Designing a minibinder against a META domain protein

A phenylalanine juts from a strand at this site, with charged residues nearby and a short helix farther off. It belongs to our target, a META domain-containing protein from Cypionkella sp.

Target sequence: MKKLVLIAALLAGCVETATAGDPSSAFNTGDWLLATVDGKPVDWQATLNLGDKGKFSGQAPCNRYFGALDHSGDELTLGPIGATRMMCLQVKGEAEYFALLQGIDHISASEGELELSGAGHTLMFQQPIP

Starting binder, 79 residues: NDEDEPGIYRLDMKFYGKDKNGEPYSEDVIFIVKAKNKKKAKELRKEMEKMLEENSSELLSEEELRELLEDFLEYVREN

In silico complex, binder last:
Amino acid sequence: MKKLVLIAALLAGCVETATAGDPSSAFNTGDWLLATVDGKPVDWQATLNLGDKGKFSGQAPCNRYFGALDHSGDELTLGPIGATRMMCLQVKGEAEYFALLQGIDHISASEGELELSGAGHTLMFQQPIP
Amino acid sequence: NDEDEPGIYRLDMKFYGKDKNGEPYSEDVIFIVKAKNKKKAKELRKEMEKMLEENSSELLSEEELRELLEDFLEYVREN
């Protein structure tokens, strides 16, 4: 046995569709592009993907990032963030972005817009309207 | 001060492994965690380093490394 991973918590949460209250149902599919922080455009880029049940992921200014989330109604809590560190010439905004994500406690979605807020800050994400 | 308030902490760690061709690789990994104080953050780091050492000498694919990292994040979330 070359590799024995004793992670006992792998229950069969396979390709199940969302249940009532699943966060992916209201703000589904694809990457959401960060447009503003506290109403102001940023000069760095970030994306957020919420399409996997109970998970978040995306591209921060330098690194890709991921983690788990809890969602209930208009409440959203992002868990700890993992990222693989890249050798980037510019990482402007990444530490600020991660800190903002850790303060989130609310989510609101509408056509082409996704709002996350918490700890006195508001992040607005966008997708193209079909 | 030794008794900080709850805060956001950054943990930097390094994974070592071999890819599917047997070539050595390493990954620098960042964890962003909330902890109720600095002492708790240090305890989380120490436990994660222990879990990493128990797994890092294995031949891990990139997919298997990602799964291990996700398990570390779940551990942090539960503690």

All structures and outcomes here are computed, and none has been tested by experiment.

At the start, the binder's second strand pairs through backbone hydrogen bonds with target I81, A83 and R85. Its second helix lies over that phenylalanine, F66, and over target P80. Swaps are always in the binder, and each variant is built on and compared with the current lead, initially the starting design.

1. What happens with S56->N, E62->F and L73->Y? Together they are predicted to be beneficial, and this variant becomes the current lead. In helix 2, F62 meets target F66, where the glutamate had no steady contact. L73 lay against target F66, P80, I81 and G82; Y73 keeps P80, reaches A68, L69 and G79, and hydrogen-bonds to target D70. Loop residue 56 stays out of contact. The aromatic rings plausibly help, but the pose also shifts, and no swap is isolated.

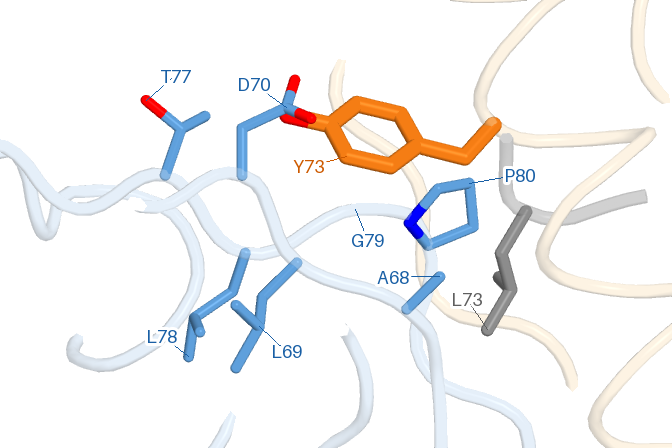
L73->Y near target A68, D70 and P80, with the old binder laid onto the new pose; the old side chain is gray, the new one orange and the target's residues blue. In every panel, a dashed line is a polar contact in that particular model; a bond that most other predictions lack is treated as absent in the text.

2. How do I30->V, I32->W and F62->I fare? The set is predicted to be deleterious, so the lead stays. Strand residues 30 and 32 keep their backbone bonds and their neighbours, target R85 for one and I81 and F98 for the other. I62 still touches target F66. With the same partners throughout, the contacts do not explain the loss.

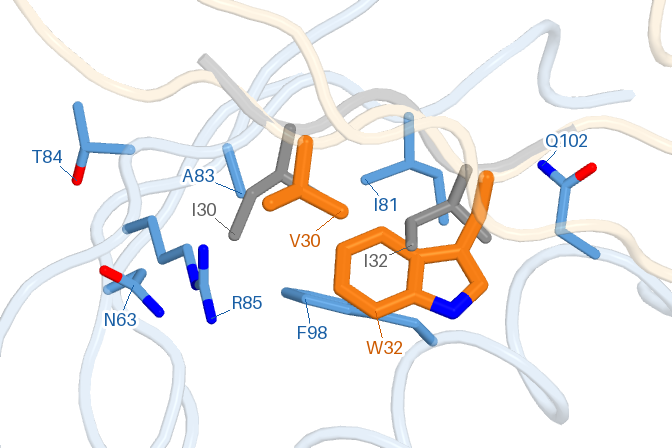
I32->W and I30->V, with target I81, A83, R85 and F98.

3. What about F31->R, K34->Y and Y73->L? This variant is predicted to be strongly deleterious, and it cannot be placed reliably on the target. In the lead, F31 covers target G82, K34 hydrogen-bonds to the backbone of target Q102, and Y73 bonds to target D70. Any of these could be missed.

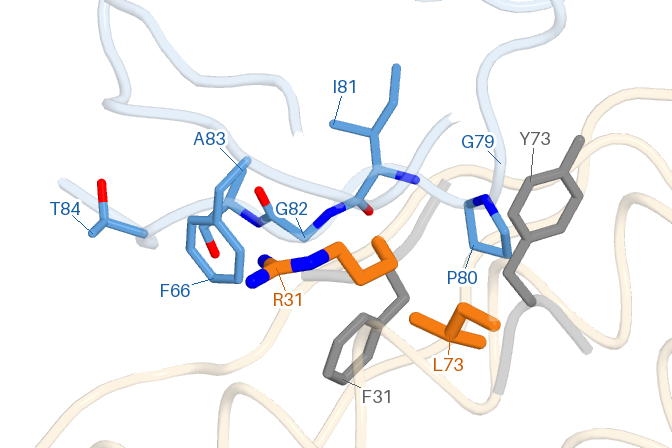
Y73->L and F31->R near target F66, P80 and G82, laid onto the earlier design's pose.

4. Suppose we make V29->H and K34->M in strand 2? The prediction is strongly deleterious, with the binding geometry left uncertain. V29 only grazes target A83, so histidine might disturb the binder's own fold. Methionine matches lysine's length but has no amine to offer the backbone of target Q102.

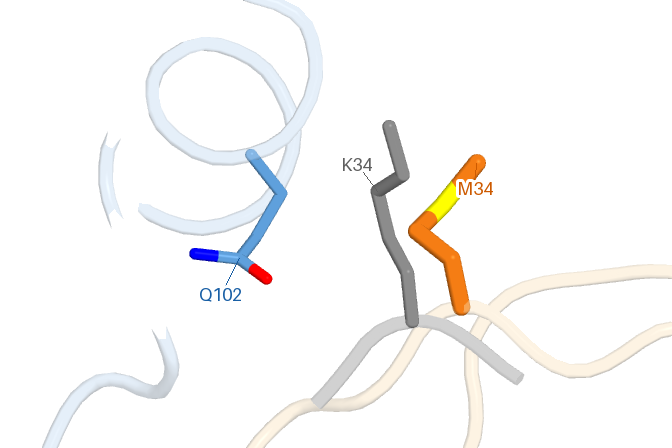
K34->M beside target Q102, laid onto the earlier design's pose.

5. What follows from D28->E, I32->L and R77->H? They are predicted to be strongly deleterious, and no trustworthy complex emerges. The lead has salt bridges from D28 to target R85 and from R77 to target D70, while I32 rests against target I81 and F98. Histidine is short and mostly uncharged, and leucine favors strands less than isoleucine, but the cause is unresolved.

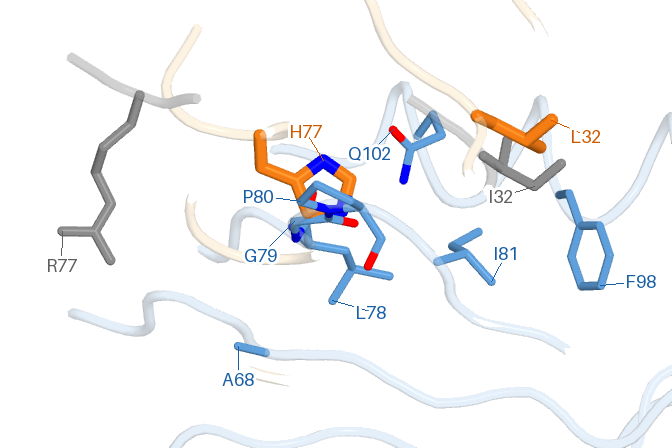
I32->L and R77->H near target P80, I81 and F98, laid onto the earlier design's pose.

6. What do D12->E and F72->Y do? Small as they are, the pair is predicted to be strongly deleterious, leaving the placement in doubt. D12, in strand 1, forms a salt bridge with target R85, and F72, in helix 2, touches target P80. A longer acid may misalign the bridge, or the new hydroxyl may lack a partner.

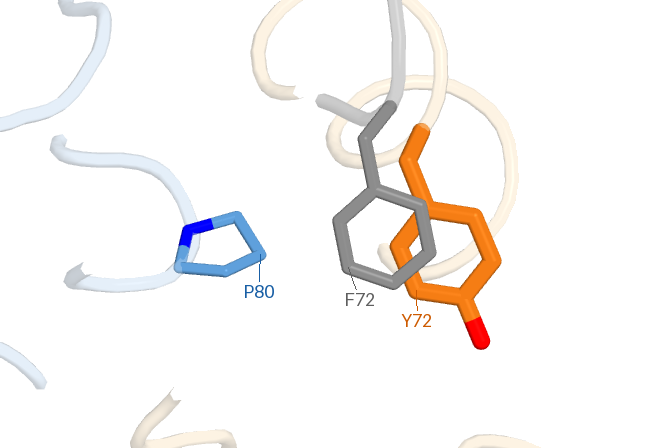
F72->Y beside target P80.

7. And F31->N alone? This swap is predicted to be strongly deleterious, with no dependable docking. F31 lies over target G82, whose lack of a side chain leaves room for a ring. A small polar amide probably cannot fill that space or support the binder's core, and the arginine in variant 3 may have lacked the same hydrophobic character.

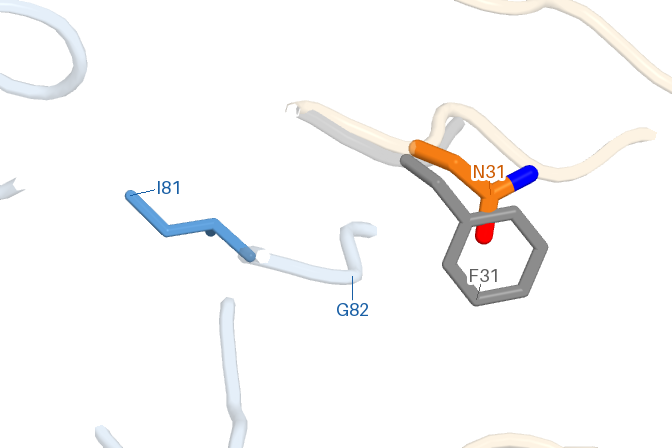
F31->N beside target I81 and G82.

8. Where do F62->E, R66->E and Y73->F take us? The result is predicted to be deleterious. E66 trades the arginine's salt bridge with target D52 for one with target K55. The pose shifts, and binder residues 62, 65 and 66 all lose contact with target F66. F73 keeps the tyrosine's neighbours and adds target L78, but cannot hydrogen-bond to target D70. The new bridge apparently does not repay these losses.

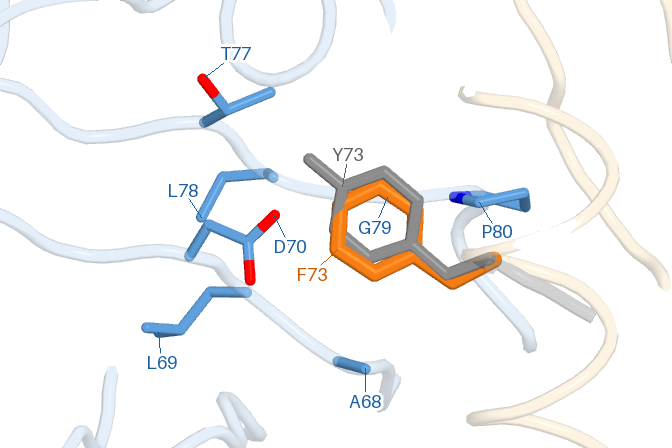
Y73->F among target A68, D70, L78 and P80.

9. How does the design respond to V29->N and L69->V? They are predicted to be deleterious, and the pose is uncertain. V29 hardly meets target A83, whereas binder L69 leans on target F66. Valine is shorter and less suited to a helix, while asparagine may weaken the strand.

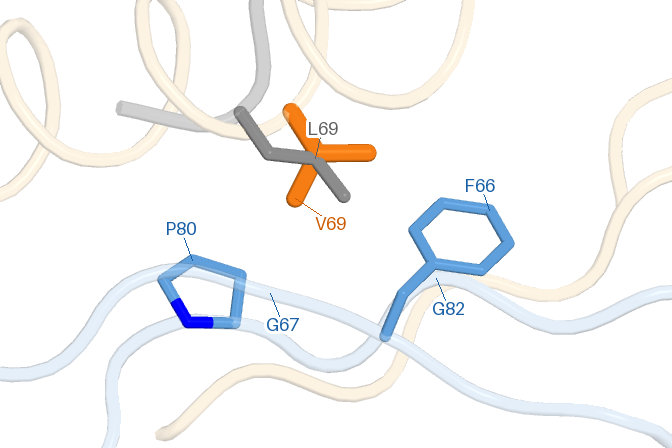
L69->V near target F66, G67 and P80.

10. What comes of V29->P, K34->I and R66->A? The combination is predicted to be deleterious, without a reliable model of the complex. Proline removes a backbone NH from strand 2. Isoleucine cannot make K34's side-chain bond to target Q102, and alanine cannot make R66's bridge to target D52. Each is a plausible cost.

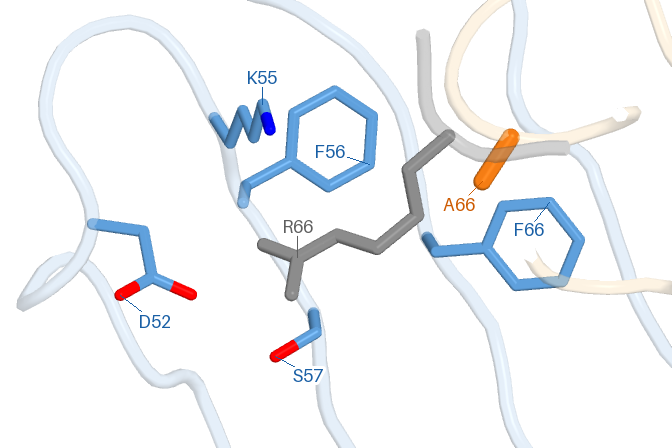
R66->A near target D52, K55 and F66, laid onto the earlier design's pose.

11. Now consider D12->A with L65->R: which way does it go? It is predicted to be strongly deleterious, and the binder finds no convincing position. Alanine removes the charge that D12 offers target R85, and arginine puts a charge where L65 meets target F66. Either could account for the drop.

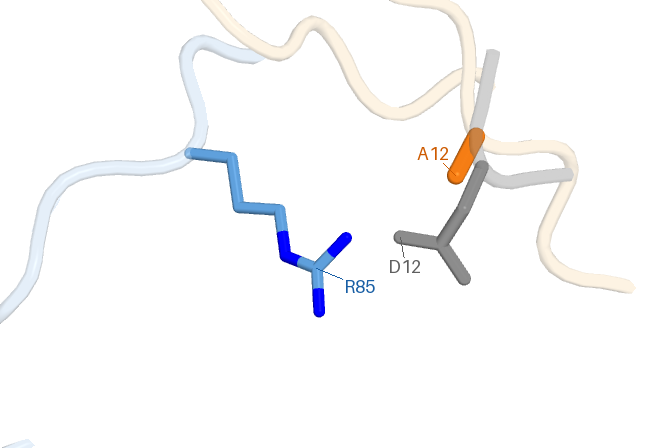
D12->A beside target R85.

12. What is the effect of K18->R and R77->K? This pair is predicted to be beneficial and is carried into a new lead. Loop residue 18 has no steady target contact before or after. K77 keeps the arginine's salt bridge to target D70, as a cation should, but the contacts offer no reason for the gain.

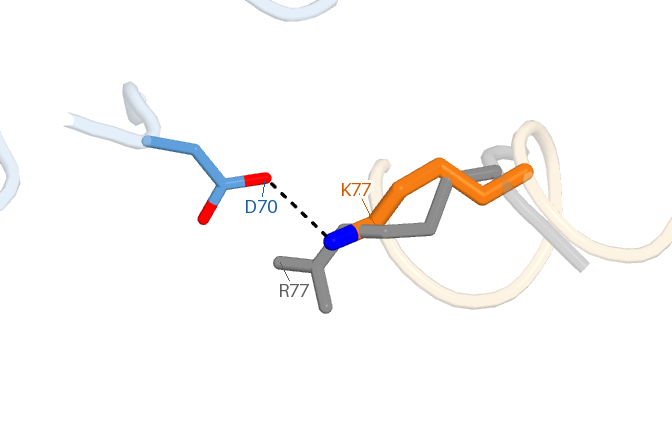
R77->K beside target D70.

13. What if we make both F62->Y and F72->Y? The outcome is predicted to be strongly deleterious, with no well-defined pose. The lead's rings touch target F66 and P80 respectively, and each gains a hydroxyl that is costly to bury. F72->Y also appeared in variant 6, which casts suspicion on it without isolating it.

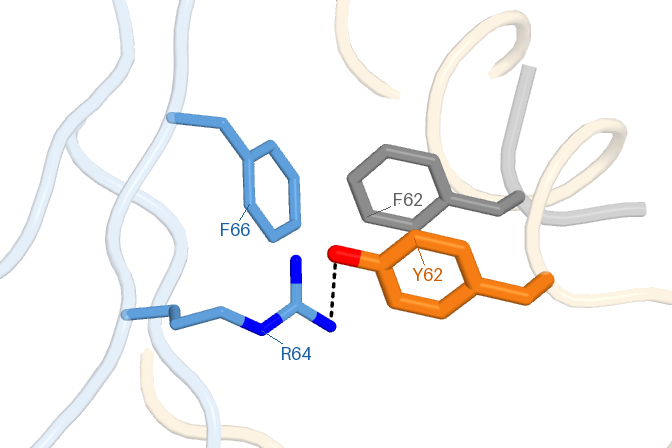
F62->Y near target R64 and F66.

14. How about R66->Q, F72->M and K77->R? Collectively they are predicted to be strongly deleterious, and the docking is unreliable. R77 bridged to target D70 in an earlier lead, so the other swaps seem likelier causes. Glutamine lacks the charge R66 presents to target D52, and methionine replaces the flat ring against target P80 with a flexible chain.

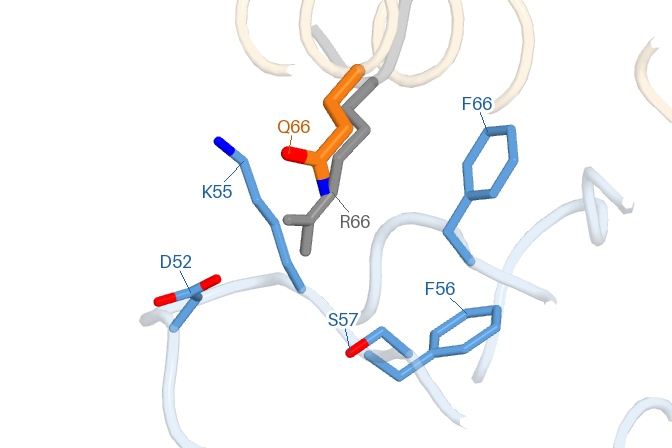
R66->Q near target D52, K55 and F66, laid onto the earlier design's pose.

15. What do we get from R10->W, S61->T and E67->Y? These swaps are predicted to be beneficial, and the lead takes them on. In strand 1, R10 held a positive charge near target R85; W10 removes that likely repulsion and reaches A95 and F98 on the target's helix. Y67 lies against target K55, where the glutamate had no steady contact. Loop residue 61 remains off the interface. Both rings could contribute.

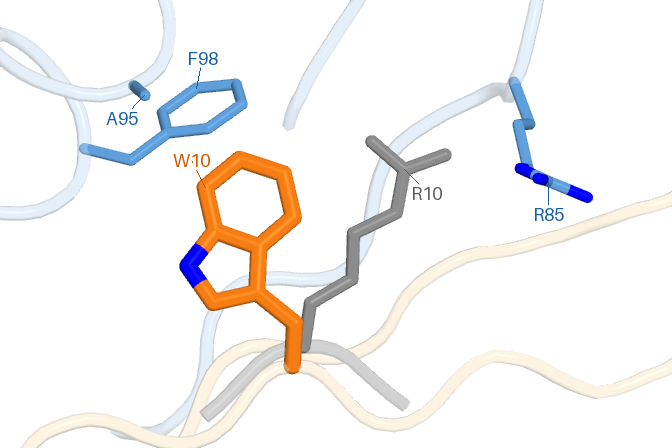
R10->W with target R85, A95 and F98.

16. What becomes of the design with E49->D and E70->V? The variant is predicted to be beneficial and takes over as lead. Residue 49, in helix 1, makes no steady target contact either way. Binder V70 gives up the glutamate's salt bridge to target K55, yet still touches that lysine and adds target A68, while F62 gains target G82. Nonpolar contact may be worth more here than the ion pair.

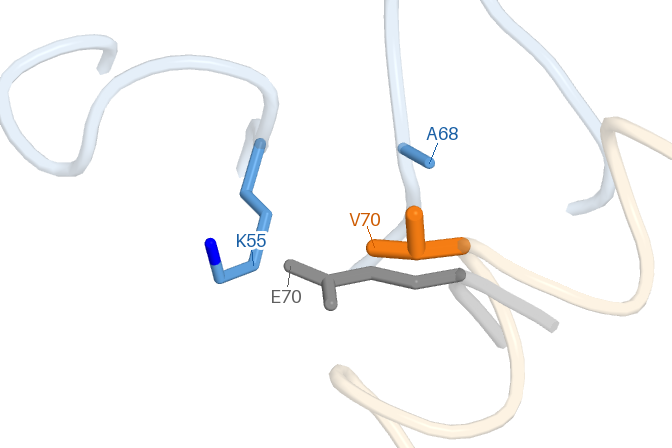
E70->V with target K55 and A68.

17. And I30->V by itself? It is predicted to be beneficial, giving a new lead. V30 keeps its backbone bond to target A83 and its contact with R85, and now also nestles against A83. Binder W10 gains target R85, and binder E27 gains target T84. The smaller side chain may let the strands settle together. In variant 2, its companion swaps or the different background may have hidden this benefit.

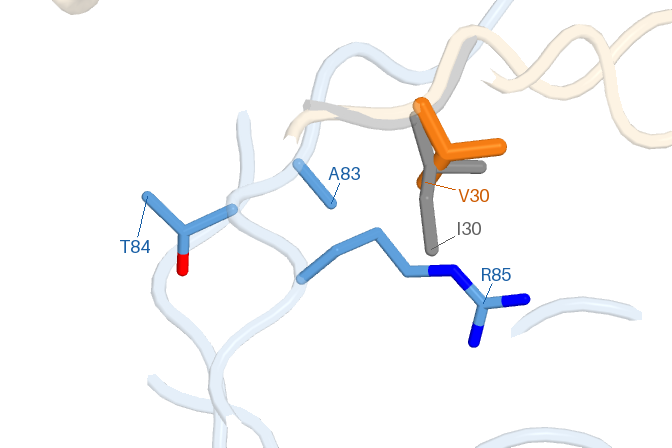
I30->V with target A83, T84 and R85.

18. What do F62->E and L69->F bring? They are predicted to be strongly deleterious, so the lead stands. E62 forms a salt bridge with target R64 but abandons the ring's contacts with target F66, G82, A83 and T84. F69 keeps target F66 and G67 and adds P80 and G82, while the contacts gained in variant 17 disappear. As in variant 8, losing F62 is a plausible cost, though the bulkier F69 may also interfere.

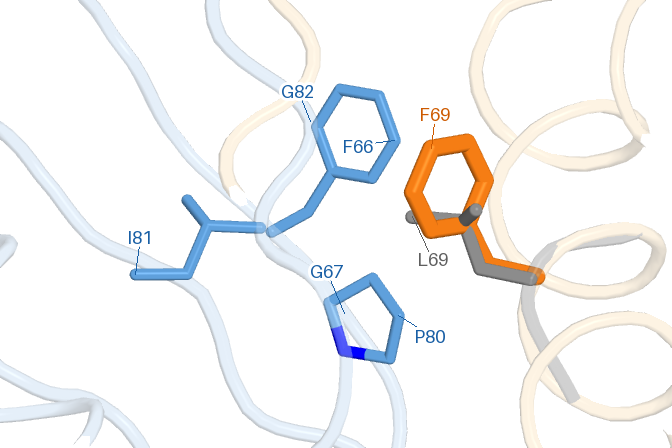
L69->F among target F66, G67, P80 and G82.

The best design is variant 17, which accumulates the swaps of variants 1, 12, 15, 16 and 17. Its predicted interface is confident and far better than the starting one.

Final sequence: NDEDEPGIYWLDMKFYGRDKNGEPYSEDVVFIVKAKNKKKAKELRKEMDKMLEENNSELLTFEELRYLLVDFYEYVKEN

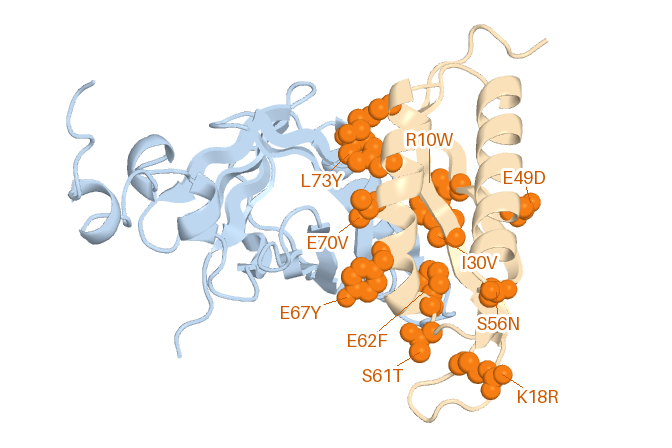
The whole final complex, with the target pale blue, the binder pale orange and side chains that differ from the start as orange spheres.

So what does this target want? The predictions favor a strand paired with target I81, A83 and R85, carrying a compact valine at binder position 30 and a phenylalanine at 31, the positions with single-swap evidence. Less directly, they favor I32 and W10 against target F98, D12 beside target R85, and K34 bonding to target Q102.

Along the binder's helix, they favor nonpolar F62, L65 and L69 around target F66, F72 against target P80, and Y67 and V70 beside target K55. The preferred polar partners are R66 for target D52, and Y73 and K77 for target D70.

The predictions argue against polar side chains at binder positions 31, 62, 65 and 72, against replacing V29, and against giving up the cover over target F66 for a salt bridge. Most of these warnings come from combined swaps and remain inferences.